# Mutating a minibinder against RcsF

The target is the RcsF protein from Pseudidiomarina.

Target sequence: MKSLSLVAVLFIIAGCATNQSPVNEVDIAAAETVEFMRPYELSRNDVSFVSLGRVQGESCQANVFSNKPTQQEALLRMKVAAAELGANRLILRRCQQDQTDECRARWICTGDAHQSQPLH

Starting binder sequence: ESMKERIYRLAKEQGNERVLKAFKRIIKIMKEREERKKKSENPDEYDPVEDISGLMLEIMLEILEKQAQ

Co-folded model of the target and the binder:
């Protein structure tokens, strides 16, 4: 435990679901690089798709003094997560409302991140 | 002055190229979505981009207005 470097601890903070930072301009720029698409587009013959895995985004109300969660924020944060994987395409699987130990109220959206390239 | 006009003006005045680039892309996407809706055979189909474009514009304006203080 004493051998854990300070640098490694700092990098672990990224991607934690608790105490999320407000959406900022870096997040906005990242989200704009990802475009939602429909599942049937995976059948296209003129584009190559590589699956980058499942992503999620959430909007969490931690306490009564925090803003209510929104589906729109959950969708936006999911696009940011997809961009962090290098995706340019995202298929929405589902959005839902629930409650957790950390969130008095929550919207959570899940999706499948892809990178697409034209076949030329 | 509309919200879109205010975002553009503030981004230009502040030289905020990151926000300006994102703004131009959102406007392009919203126009393309609007054209697809006019031509769409499935007008009721869900479009997640439409659901969040307004939120992204609101966040851009908030960022730019805080920087103007």
């Amino acid at each position: 435990m004493k051998s854990l470097s300070l640098v490694a601890v700092l990098f672990i903070i990224a991607g934690c679901a608790t105490n999320q930072s407000p959406v900022n301009e870096v997040d906005i720029a990242a989200a704009e690089t990802v475009e939602f698409m429909r599942p049937y587009e995976l059948s296209r013959n003129d584009v190559s798709f590589v699956s980058l895995g499942r992503v999620q985004g959430e909007s969490c109300q931690a306490n009564v003094f925090s803003n209510k969660p929104t589906q729109q924020e959950a969708l936006l944060r999911m696009k940011v997560a997809a961009a962090e994987l290098g995706a340019n395409r995202l298929i929405l699987r589902r959005c839902q409302q629930d409650q957790t130990d950390e969130c008095r109220a929550r919207w959570i959206c899940t999706g499948d991140a892809h990178q697409s390239q034209p076949l030329h | 002055e509309s919200m879109k006009e205010r975002i553009y003006r503030l981004a230009k005045e502040q030289g905020n190229e990151r926000v300006l680039k994102a703004f131009k892309r959102i406007i392009k996407i919203m126009k393309e979505r609007e054209e697809r809706k006019k031509k769409s055979e499935n007008p009721d189909e869900y479009d997640p981009v439409e659901d969040i474009s307004g939120l992204m514009l609101e966040i851009m304006l908030e960022i730019l207005e805080k920087q103007a203080q």

Every structure, gain, loss and tie described here is computed rather than measured.

## I52M + I59L

Predicted binding deteriorates after I52M + I59L. In the starting binder's helix 3, I52 rests against target Q72, L75, L76 and K79, and I59 against target V23 and I28. The variant has no reliable pose, so contacts cannot explain the loss. The starting sequence remains the working design.

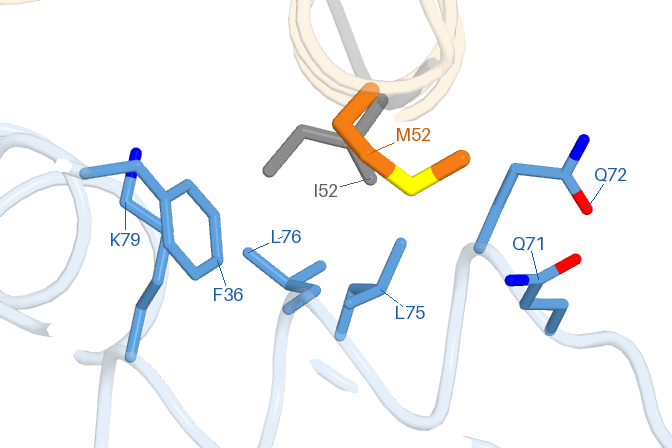
I52M overlaid on the earlier pose near target Q72, L75, L76 and K79, with the old side chain gray, the new one orange and target residues blue. Dashes in these pictures mark polar contacts in a single prediction; a bond that most other predictions lack is treated as absent in the text.

## I26L + D51E

The binder with I26L + D51E is a weaker predicted hit than the working design. Beforehand, I26 in helix 2 lies against target E32, while D51 in helix 3 grazes target Q72 and L75. Both mutations preserve chemical class, yet the variant cannot be placed with confidence and is dropped.

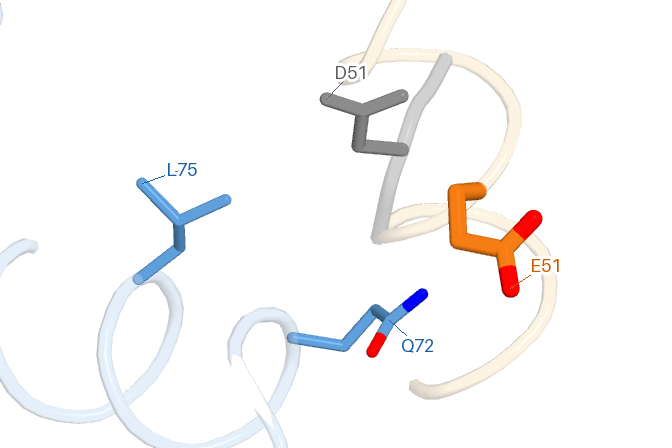
D51E overlaid on the earlier pose beside target Q72 and L75.

## I26L + I29K

After I26L + I29K, the binder is expected to show a large gain in affinity. In helix 2, I29 has no lasting target contact, whereas K29 forms a salt bridge with target E32, hydrogen-bonds to its backbone and lies against target E35. L26 only brushes target E32. The pose shifts, pairing binder R18 with target D27.

A positive charge beside acidic residues plausibly explains the gain, although the lysine is not tested alone. Both mutations enter the working design.

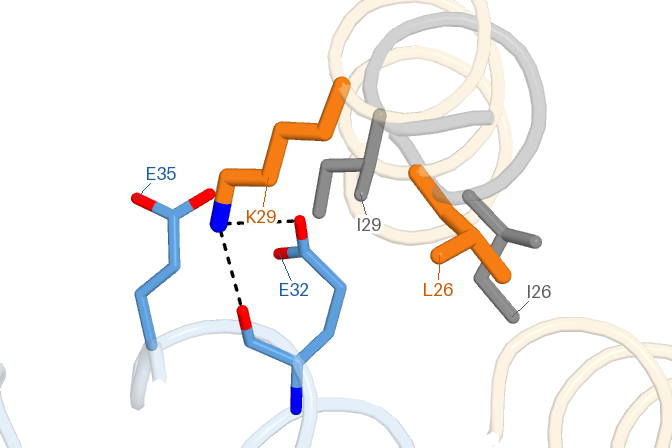
I29K and I26L with target E32 and E35.

## R33H + I63T

The R33H + I63T variant is predicted to be strongly detrimental. Binder position 33 in helix 2 has no steady partner before or after. In helix 3, I63 covers target I28, but T63 meets target E25 in a shifted pose, and binder R25 loses its salt bridge to target E32. Losing a hydrophobic contact may contribute. Neither mutation is kept.

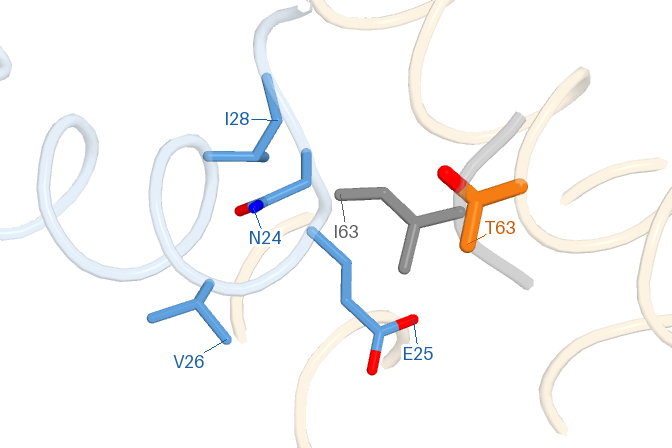
I63T near target N24, E25, V26 and I28.

## M56I

Modelled binding worsens after M56I. M56 in helix 3 reaches target I28, A31 and E32, whereas I56 contacts only target L76. The shorter, branched isoleucine seems unable to match the reach of methionine, which stays.

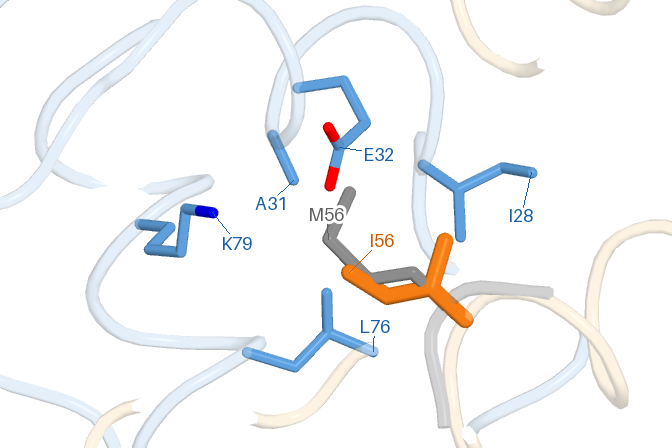
M56I among target I28, A31, E32 and L76.

## L55G + E62M

With L55G + E62M, the binder is a far weaker predicted hit. In helix 3, L55 lies against target Q72 and L76, and E62 against target N24. Glycine removes a packing side chain and tends to destabilize helices, but no dependable pose emerges to support either explanation. The pair is set aside.

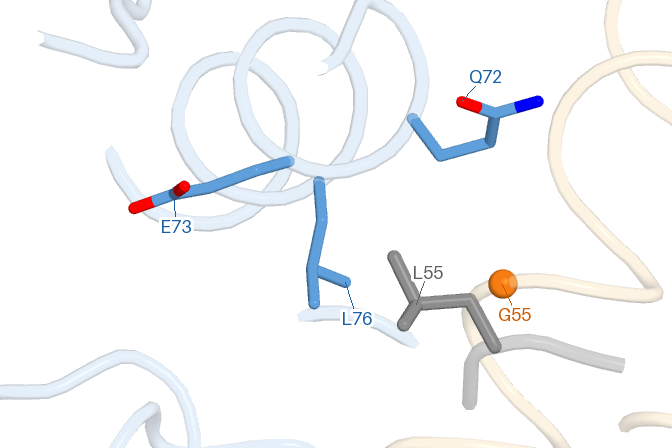
L55G facing target Q72, E73 and L76.

## V49M

V49M brings a computed gain in affinity over the working design. Early in helix 3, V49 contacts target L92, while M49 lightly touches target F36 and K79. In the adjoining binder loop, E45 gains a salt bridge to target R38, and Y46 gains a hydrogen bond to target Q71 and contact with target L92. The benefit may therefore be indirect, through a better-seated loop. M49 is carried forward.

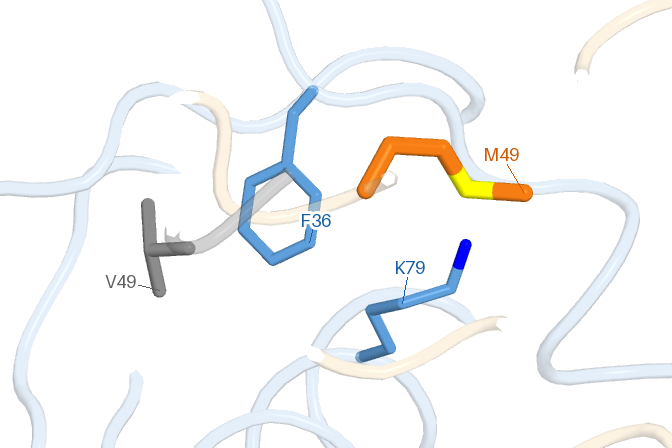
V49M near target F36 and K79, with the old binder overlaid on the new pose.

## A22Y + P48F

The computed verdict on A22Y + P48F is strongly unfavorable. A22 in helix 2 fits against target A29 and E32, and P48 in helix 3 against target F36, L75 and L92. Aromatic rings may crowd these sites, though the variant gives no trustworthy pose to inspect. Both small residues stay.

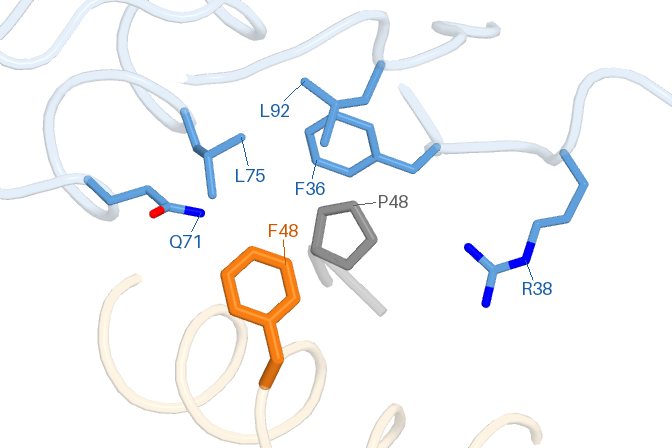
P48F overlaid on the earlier pose near target F36, L75 and L92.

## L26S + E45Q

Predicted binding declines after L26S + E45Q. Where L26 skims target E32, S26 hydrogen-bonds to it. In the binder loop, Q45 still touches target R38 but lacks the salt bridge made by E45. The new hydrogen bonding may not repay the lost charge pair, and the variant is dropped.

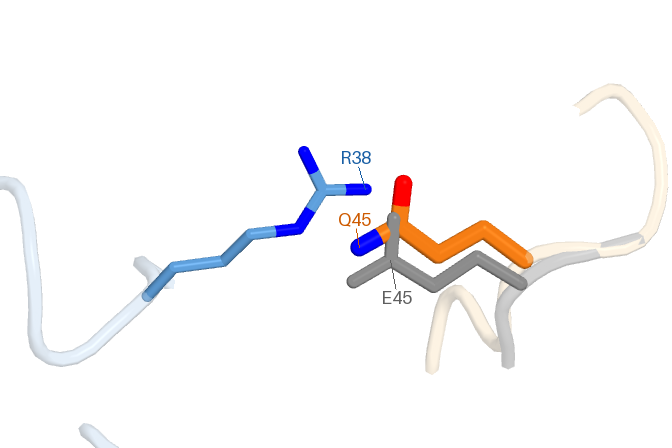
E45Q beside target R38.

## P48I + I52M

The binder with P48I + I52M is a much weaker modelled hit. I48 keeps the proline's contacts with target L75 and L92 but loses target F36, while M52 adds target L76 to the neighbors of I52. Binder Y46 lets go of target Q71 and L92, suggesting that repacking helix 3 disturbs the loop before it. Neither mutation is retained.

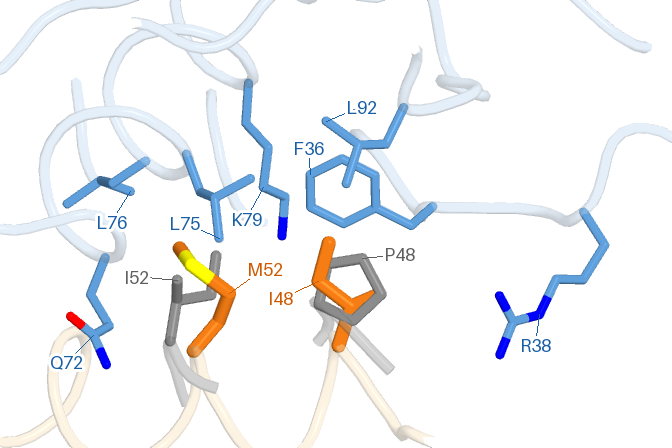
I52M and P48I with target F36, L75, L76 and L92.

## M56F

After M56F, the binder is expected to show a large loss in affinity. F56 retains the methionine's contacts with target I28, E32 and L76 and adds target A31 and K79, but binder D51 loses its hydrogen bond to target Q72. The rigid ring may win contacts at its neighbors' expense. Together with M56I, this suggests that the site suits a long, flexible side chain, and M56 stays.

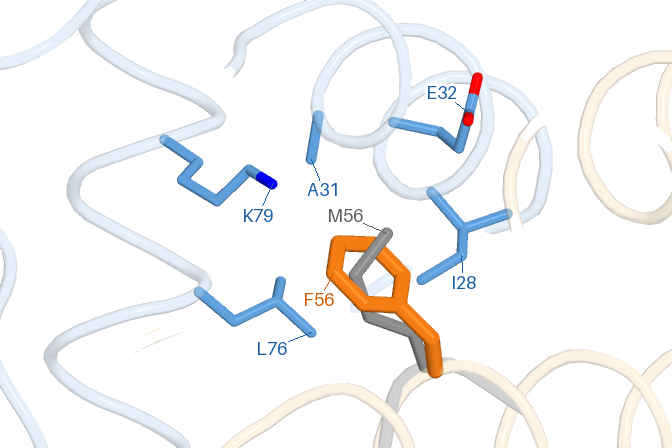
M56F among target I28, A31, E32, L76 and K79.

## R18F

The R18F variant is computed to be highly detrimental. R18 in helix 2 forms a salt bridge with target D27 and touches target A29. F18 lies against target E25 and A29 but cannot pair with a charge. This acidic patch appears to prefer a cation, and R18 is retained.

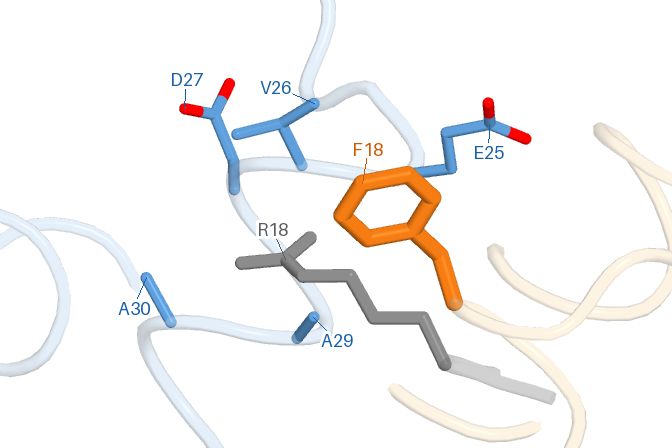
R18F near target E25, D27 and A29.

## L55I + K66L

Predicted binding deteriorates sharply after L55I + K66L. I55 keeps the leucine's contact with target Q72 but exchanges hydrophobic target L76 for target E73. Near the end of helix 3, K66 grazes target N24, whereas L66 has no stable partner. Poorer hydrophobic packing is one possible cause, and both mutations are discarded.

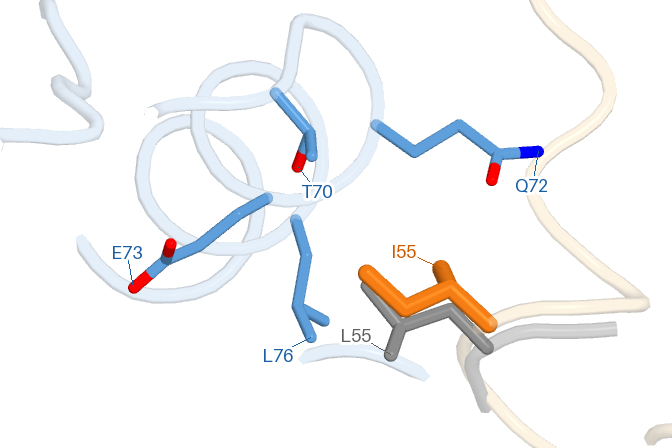
L55I facing target Q72, E73 and L76.

## K29Y + Y46W

With K29Y + Y46W, the binder is a weaker predicted hit than the working design. K29 forms salt bridges with target E32 and E35, while Y29 makes no persistent contact. W46 preserves the backbone hydrogen bond to target R38 and contact with target L92, but loses the tyrosine's hydrogen bond to target Q71. Either polar loss could matter, and neither mutation is kept.

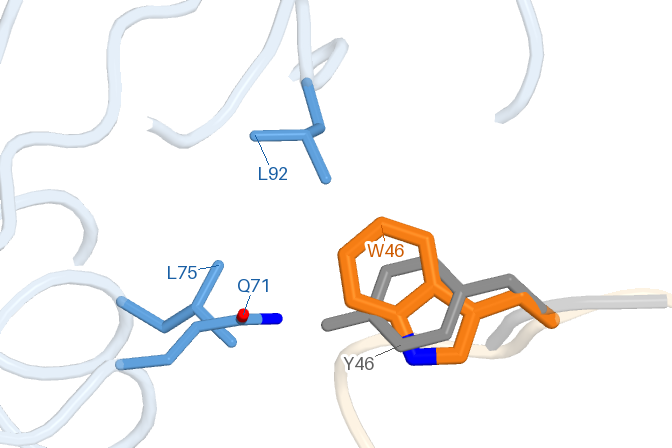
Y46W near target Q71, L75 and L92.

## L26H + M60V

L26H + M60V brings a large computed loss in affinity. H26 hydrogen-bonds to target E32, which L26 only brushes. In helix 3, the packing of M60 against target I28 dwindles to a light touch with V60. The pose moves, and binder R25 and K29 lose polar bonds to target E32, perhaps outweighing the histidine's contribution. The working design is unchanged.

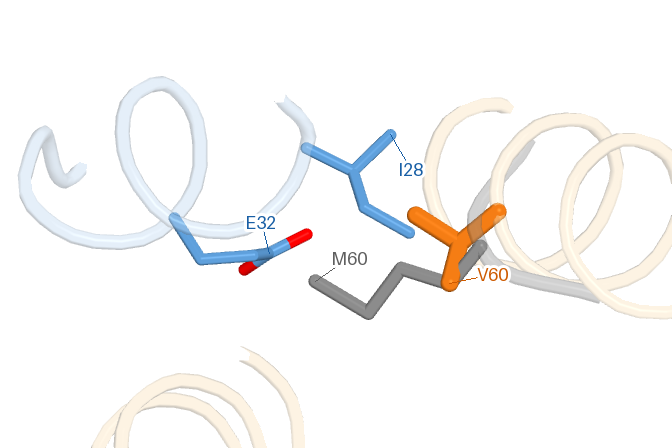
M60V near target I28 and E32, with the old binder overlaid on the new pose.

## V19L + M49D

The V19L + M49D variant is predicted to be strongly beneficial. In helix 2, V19 has no steady contact, but the longer L19 reaches target E25. Where M49 only skims the surface, D49 forms a salt bridge with target K79, rests against target F36 and hydrogen-bonds to its backbone. Binder N16 and R18 also engage target E25, with R18 leaving target D27.

Both sites gain plausible interactions, so neither mutation takes sole credit. Both join the working design.

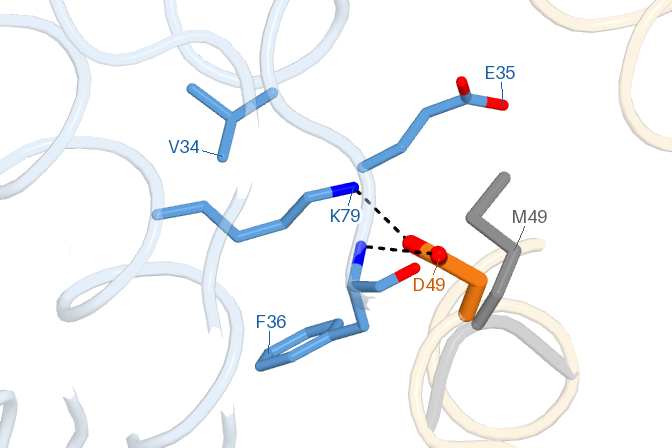
M49D with target V34, E35, F36 and K79.

## A22K + D49Y

Modelled binding falls steeply after A22K + D49Y. Lysine needs more room than A22 occupies against target A29, and tyrosine removes the charge that pairs D49 with target K79. Either could be costly, but the variant's placement is too uncertain to say. It is dropped.

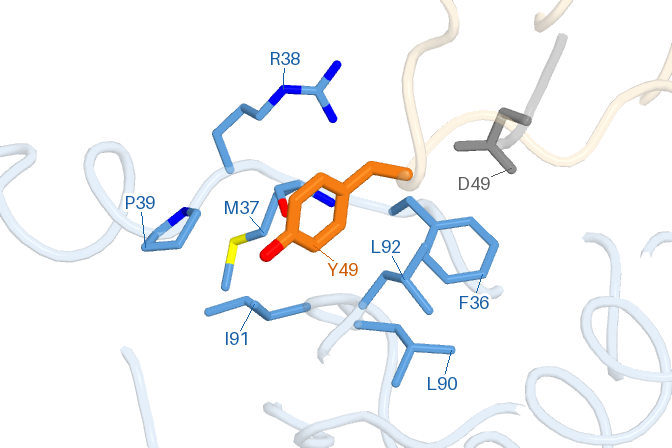
D49Y overlaid on the earlier pose near target F36, R38 and L92.

## E45S + D47Y

The binder with E45S + D47Y is a far weaker predicted hit. In its loop, E45 forms a salt bridge with target R38, which D47 also grazes. Neither replacement holds a target contact, the pose shifts, and binder Y46 loses its hydrogen bonds to target R38 and Q71. The acidic residues probably help anchor the loop, and both stay.

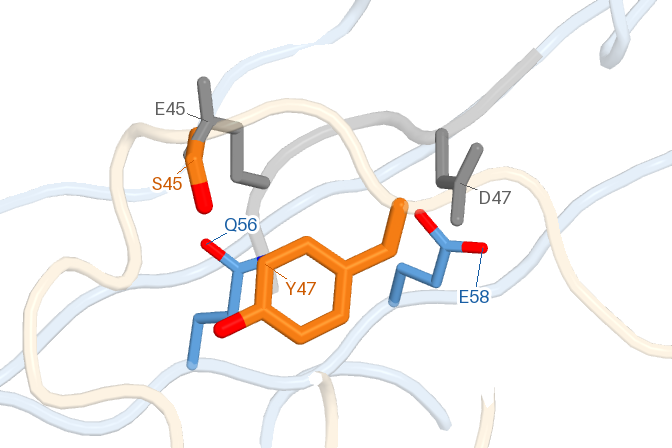
E45S and D47Y with target Q56 and E58, with the old binder overlaid on the new pose.

## N16D

After N16D, the binder is expected to show about the same affinity as the working design. Binder loop residue N16 hydrogen-bonds to target E25, whereas D16 puts a like charge beside it. Binder R18 and Q67 also lose their polar bonds to that glutamate. These contacts do not explain the tie. N16 is retained.

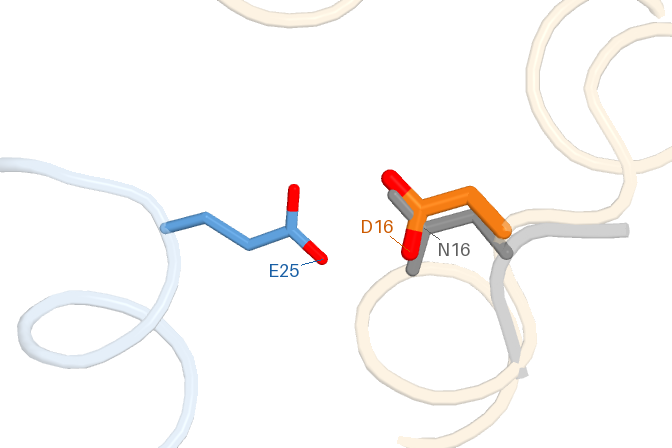
N16D beside target E25.

## V19L + I26L + I29K + V49D

The best design overall carries V19L + I26L + I29K + V49D relative to the start. It is predicted to bind far better, with a confidently modelled interface.

Final binder sequence: ESMKERIYRLAKEQGNERLLKAFKRLIKKMKEREERKKKSENPDEYDPDEDISGLMLEIMLEILEKQAQ

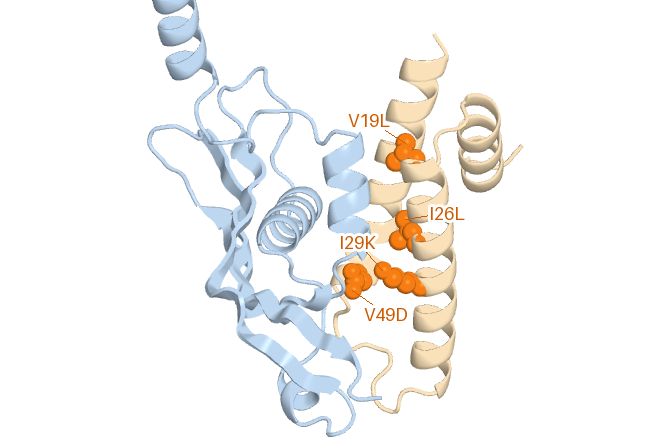
The final complex, with the target pale blue, the binder pale orange and side chains that differ from the start as orange spheres.

## What this target wants from a binder

The predictions favor complementary charges around a closely fitted hydrophobic center. On binder helix 2, positive R18, R25 and K29 meet the acidic stretch of target E25, E32 and E35. Negative binder E45 and D49 pair with target R38 and K79, respectively, while binder Y46 hydrogen-bonds to target R38 and Q71.

On helix 3, binder I52, L55, M56, I59 and M60 cover the surface around target I28, L75 and L76. Single mutations give the clearest support to flexible methionine at binder position 56 and arginine at 18. Paired mutations more tentatively favor leucine at 19 and compact residues at 22 and 48.

The predictions argue against removing the binder's paired charges, placing aromatic rings at its compact sites or at position 56, and shortening its central hydrophobic side chains. An added contact is not enough in itself, since the favored variants gain interactions while keeping the surrounding interface well seated.